Design review of a minibinder against a FeoA-like protein

Target, a ferrous iron transporter FeoA-like domain-containing protein: MVSLVNVPVSKVVIVKGFAGGRGMVMRLMQLGIHPGDRIRVLSVAPFGGAIFIENLTSGGKVAIGRGIARRIIVDYV

Starting minibinder, 79 residues: RIQVFEEFEEEVDDPDAQELRKLFNELLSVVNDEERFKRAYDELARRFKRLLKKNPSLEKDFRRFERFYFTILRYLEEQ

The site had two adjoining parts. The binder's N-terminal strand paired with the target backbone at K61, A63 and G65, beside target helix residues R27, L31 and I68. The binder's three helices gathered around the target's P46 and F47 loop, with the third continuing across target S43 and F52. All structures and effects described here were predicted computationally, and no binding was measured.

In round 1, Y75A appeared beneficial to predicted binding. The tyrosine, in the binder's third helix, had rested against target L42, F52 and K61, and alanine still reached F52 and K61. The large ring may have fitted this edge of the site poorly, though the contacts alone do not explain the gain. Y75A entered the parent sequence.

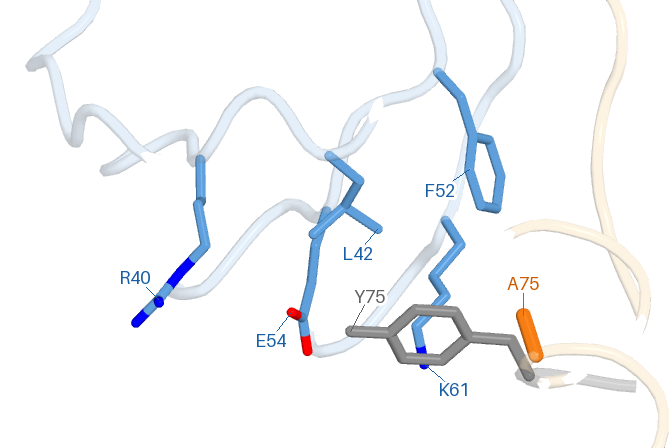
Y75A, with the old side chain in gray, the new one in orange, and target residues including L42, F52 and K61 in blue. Throughout, dashed lines are the polar contacts of just the one model drawn; a bond that most other predictions lack is treated as absent in the text.

In round 2, Q3W/V4A/R21H/T71S reduced predicted target engagement relative to the parent sequence. On the binder strand, W3 met target V62 but lost the backbone hydrogen bond to A63. Binder S71 hydrogen-bonded to target S43 while giving up L42, and H21 made no lasting contact. Weaker strand pairing is one plausible cause, but no mutation was isolated. The set was dropped.

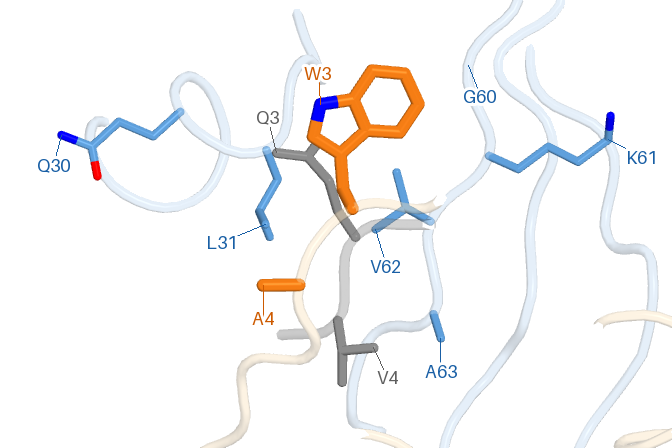
Q3W and V4A beside target L31, K61, V62 and A63.

In round 3, the binder bearing Q3R/F5D/E7A outperformed the parent sequence in the prediction. Binder R3 added a hydrogen bond to the backbone of target Q30 and contact with L31. Binder D5 kept the phenylalanine's contact with target L31, reached I68 and formed a salt bridge with R27, while A7 only grazed the surface. Strand pairing survived. An acid at position 5 plausibly suits the nearby target arginine, although this round could not apportion credit. All three were carried forward.

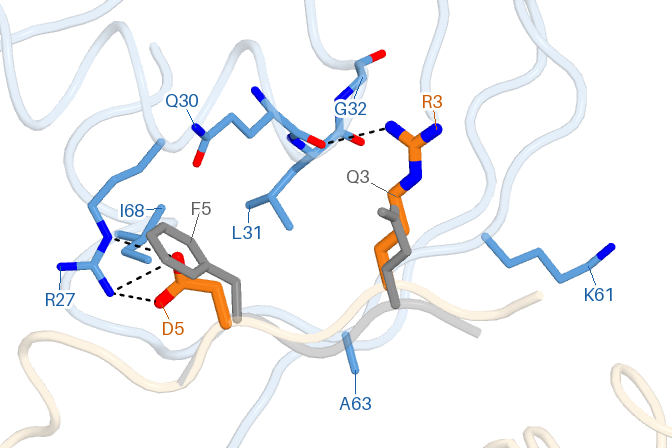
F5D and Q3R with target R27, Q30, L31 and I68.

Round 4 evaluated T71R, and the predicted effect on binding was neutral. Arginine lay against target L42, S43 and F52 just as threonine had, suggesting that its aliphatic stem could supply the same packing with no benefit from the charge. The parent sequence kept T71.

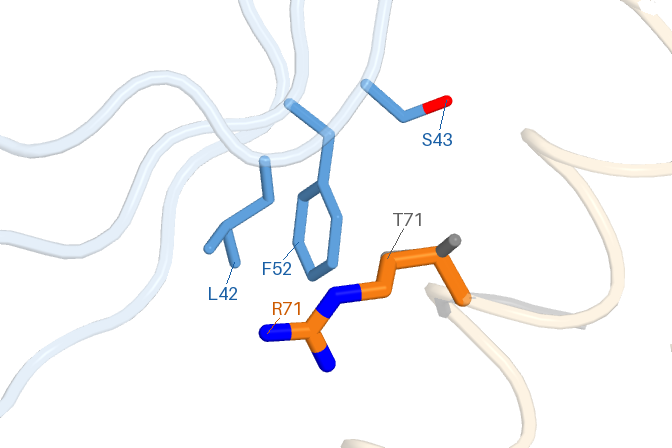
T71R against target L42, S43 and F52.

In round 5, I2V/F8L/F68L was predicted to lose heavily on binding against the parent sequence. Binder I2 had touched target F52 and K61, binder F8 had touched target G67, and binder F68 had covered target S43, V44, A45, A50 and F52. The mutant could not be placed reliably, so its contacts are unknown. Loss of the broad F68 ring is a reasonable suspect, but all three side chains shrank together. None was kept.

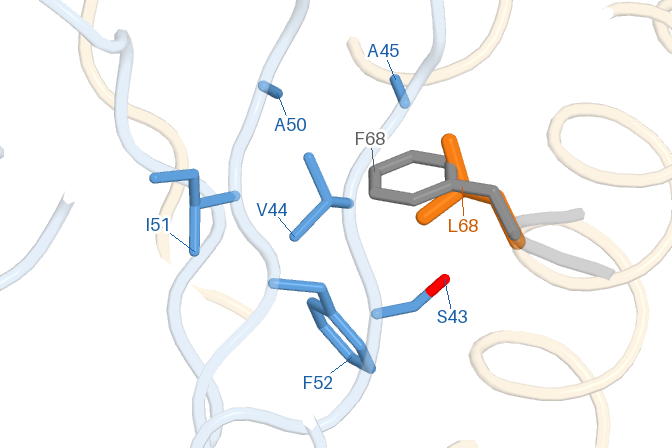
F68L with target S43, V44, A45, A50 and F52.

In round 6, F8V appeared inconsequential for predicted binding. The phenylalanine, in the loop after the binder strand, had leaned on target G67, whereas valine found no consistent partner. That ring contact seemed to contribute little in this background. F8 stayed.

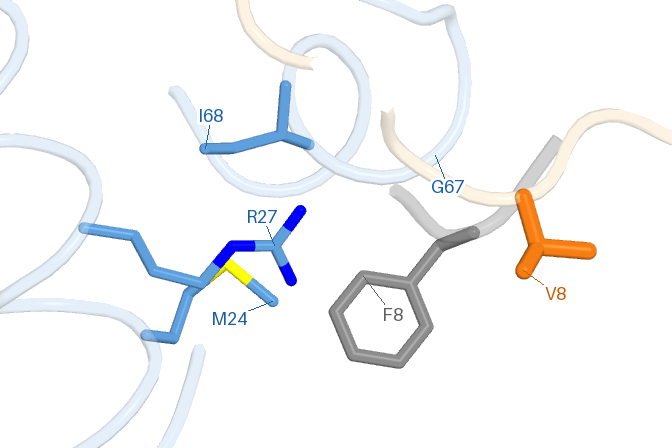
F8V near target M24, R27, G67 and I68.

In round 7, F68H lowered modelled target engagement relative to the parent sequence. Histidine retained target S43, V44 and A45 and added a hydrogen bond to S43, but no longer reached A50 or F52. The polar bond apparently did not repay the lost hydrophobic packing, and F68 was retained.

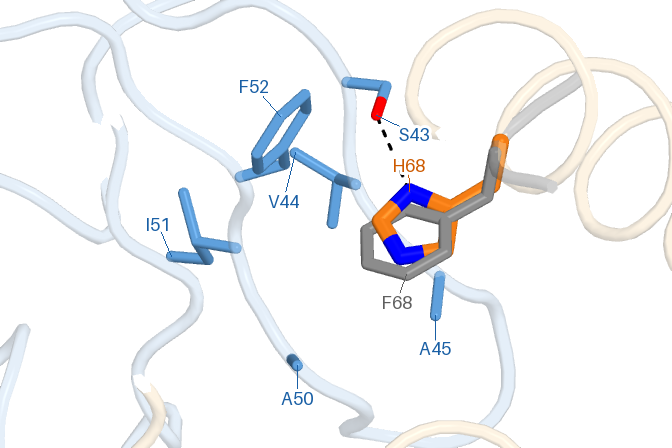
F68H among target S43, V44, A45, A50 and F52.

In round 8, the binder bearing E10T/R64G/T71V/I72V was predicted to underperform the parent sequence by a wide margin. Binder T10 lost the salt bridge to target R70. Binder G64 lost the arginine's hydrogen bond to the target A45 backbone and most of its contact with P46. Both valines kept their predecessors' partners. The missing polar contacts, and perhaps glycine's tendency to loosen a helix, could account for the drop. The set was discarded.

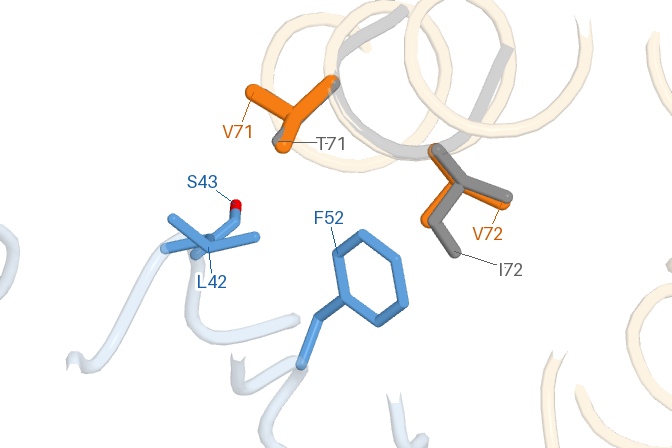
T71V and I72V facing target L42, S43 and F52.

Round 9 evaluated F24L, and the computed call on binding was favorable. This residue in the binder's first helix shifted its contact from target A45 to P46, and binder R21 gained a hydrogen bond to the backbone of target F47. A smaller side chain that remained hydrophobic may have let the helix settle against the target loop. F24L joined the parent sequence.

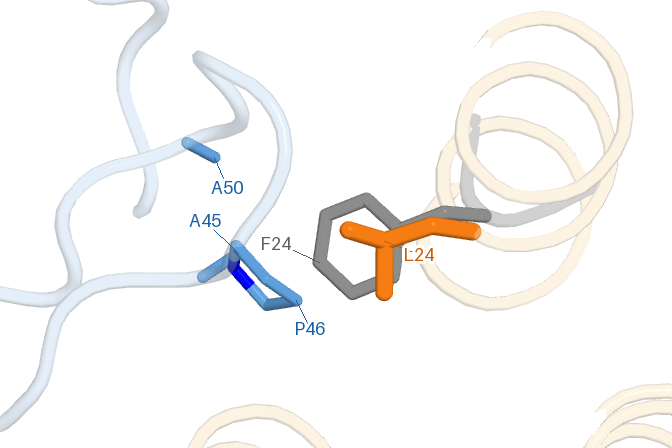
F24L beside target A45, P46 and A50.

In round 10, D5V/E10D/R21A/T71N lost heavily to the parent sequence on predicted binding. Binder V5 made nonpolar contacts but gave up the salt bridge to target R27 and the backbone bond to G65. The shorter D10 no longer bridged to target R66 or R70, and A21 lost the hydrogen bonds to the target F47 and G48 backbone. Binder N71 bonded to the target L42 backbone but left F52. The combined loss of polar anchors probably mattered, and the set was rejected.

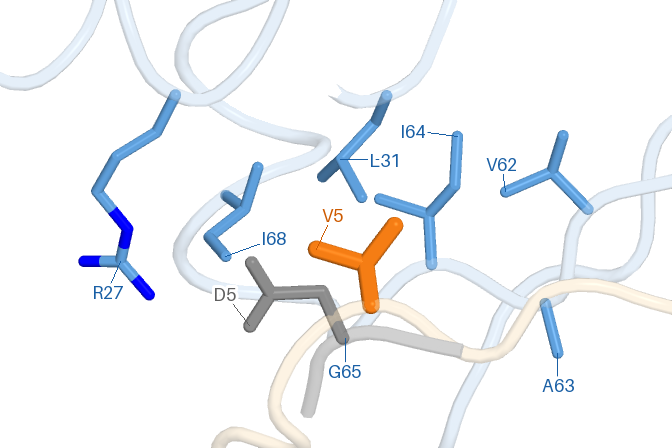
D5V with target R27, L31, I64, G65 and I68.

In round 11, R3V/R21W/F65M/T71I appeared detrimental to predicted binding. Binder V3 kept its strand pairing but lost the arginine's bonds to the backbone of target Q30 and L31, and W21 lost those to target F47 and G48. Binder M65 and I71 packed much as before, while D5 lost its backbone bond to target G65. Removing the arginines' hydrogen bonds is a plausible, unisolated cause. The parent sequence stood.

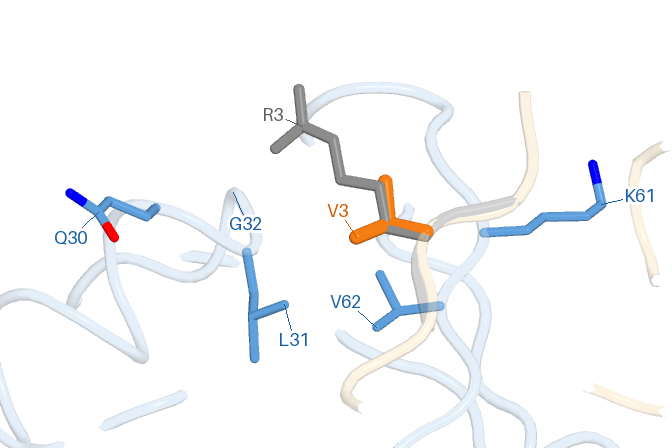
R3V near target Q30, L31, K61 and V62.

In round 12, R1D/F48Y/A75V reduced computed target engagement relative to the parent sequence. Binder position 1 still only brushed target K61, Y48 still met target F47, and V75 still met target F52 and K61. Elsewhere, binder L28 lost contact with target A63. These small differences offer no clear explanation, and the mutations were not retained.

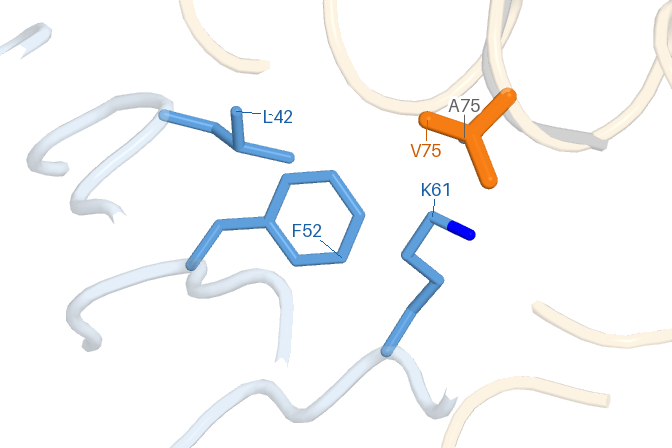
A75V beside target L42, F52 and K61.

In round 13, the binder bearing A17R/L24T/R67Y underperformed the parent sequence in the prediction. Binder R17 stayed on target F47 and Y67 settled against target S43, but T24 left target P46 and only skimmed A45. Binder F8 also came away from target G67. Threonine may be too small and polar for position 24, though it was not tested alone. The set was dropped.

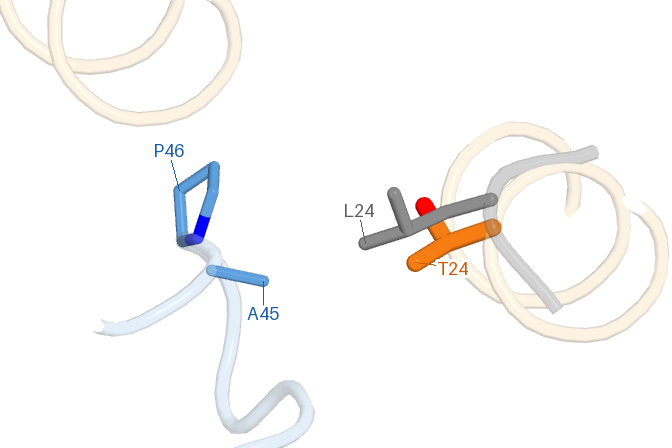
L24T next to target A45 and P46.

Round 14 evaluated A7S/F8E/I72K, and the predicted effect on binding was strongly unfavorable. In the parent sequence, binder F8 had lain against target M24, R27 and G67, and binder I72 against target F52. No dependable arrangement emerged for the mutant. Because valine had been tolerated at position 8, loss of that ring seems a less likely cause than putting charges at these formerly nonpolar positions. Nothing was carried forward.

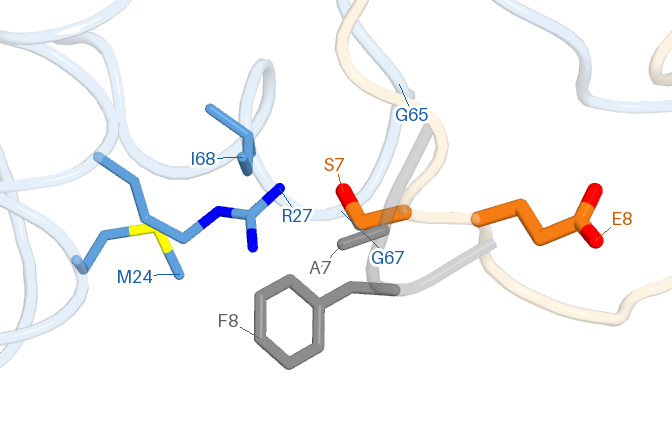
F8E and A7S with target M24, R27, G67 and I68.

In round 15, A7S/L20K/I72E was predicted to lose badly on binding against the parent sequence, again leaving the binder's placement uncertain. Binder L20 had packed against target F47, and binder I72 against target F52, and charged groups would be expected to suit those rings poorly. However, this round and the previous one shared A7S as well as a charge at position 72, so the serine cannot be cleared. The parent sequence was unchanged.

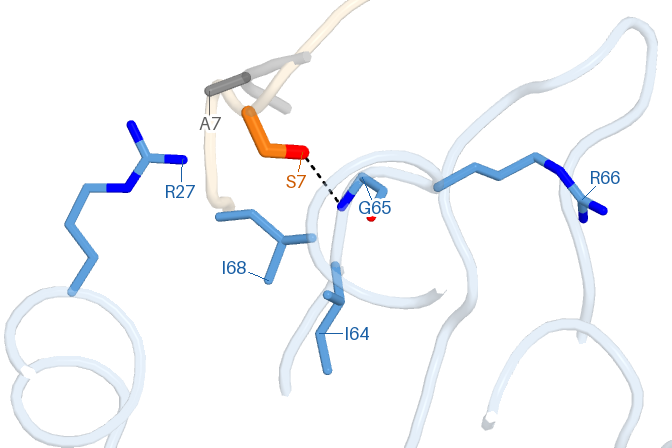
A7S near target R27, G65, R66 and I68.

In round 16, E6L/F8Y/E9D/F65D appeared beneficial to predicted binding. In the binder loop, L6 lightly touched target A50, I64 and G65, Y8 kept target M24 and G67 but lost R27 and the backbone bond to G67, and D9 came within grazing distance of target G65 to G67. Binder D65 met target P46 as phenylalanine had, and binder E10 lost its salt bridge to target R66. The contacts do not account for the gain. All four mutations entered the parent sequence.

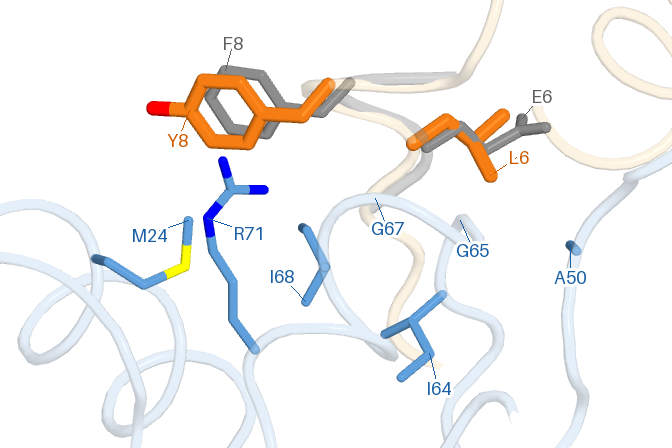
F8Y and E6L with target M24, A50, I64, G65 and G67.

In round 17, A7E reduced predicted target engagement relative to the parent sequence. Where alanine had made only glancing contact, glutamate formed a salt bridge with target R27, touched I68 and made a backbone bond to G67. Meanwhile binder D5 lost its packing against target R27, and binder Y8 moved from target M24 and G67 to G49, A50 and G65. The new contacts may have cost more in disturbed neighbors than they returned. A7 was kept.

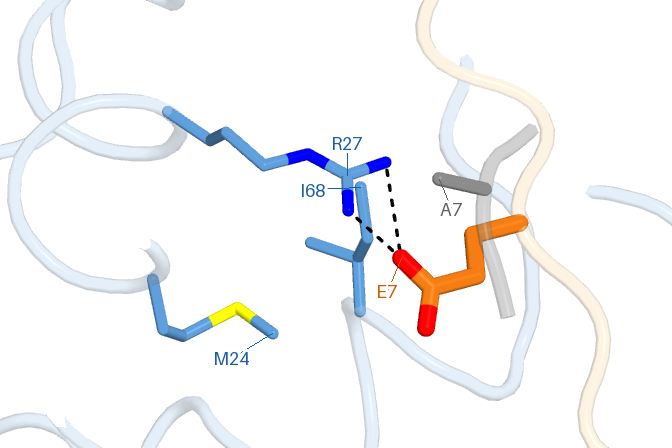
A7E beside target M24, R27 and I68.

The best design came from round 16 and carried Q3R/F5D/E6L/E7A/F8Y/E9D/F24L/F65D/Y75A. Its predicted binding was far better than that of the starting design, and its interface was modelled with confidence.

Final sequence: RIRVDLAYDEEVDDPDAQELRKLLNELLSVVNDEERFKRAYDELARRFKRLLKKNPSLEKDFRRDERFYFTILRALEEQ

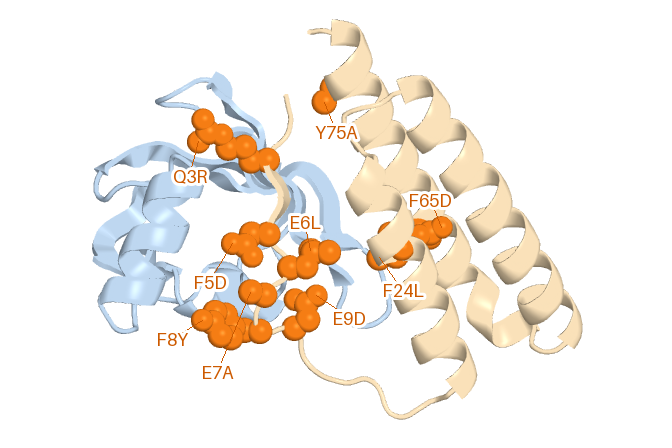
The final complex, with the target in pale blue, the binder in pale orange, and side chains that differ from the start as orange spheres.

The predictions favor a binder strand paired with target K61, A63 and G65, supported by polar side chains. In the best design, binder R3 reached the target Q30 backbone, D5 paired with target R27, E10 with target R70, and R21 with the backbone of the target loop at G48. Every set that replaced one of these fared worse, although none was tested singly. Binder position 7 did better as alanine than as glutamate, despite the salt bridge on offer.

Across the helices, the predictions favor hydrophobic cover for the target's P46, F47 and F52 and the strand residues around them. Single mutations support phenylalanine over histidine at binder position 68, leucine over phenylalanine at 24, and alanine over tyrosine at 75. Grouped mutations suggest keeping binder L20 on target F47, I72 on target F52, and R64 along target A45 and P46. Binder positions 8 and 71 each tolerated a very different side chain. The changes to avoid, as modelled, are a smaller or polar residue at 68 and, less certainly, charges at 20 or 72 and anything that loosens the strand pairing.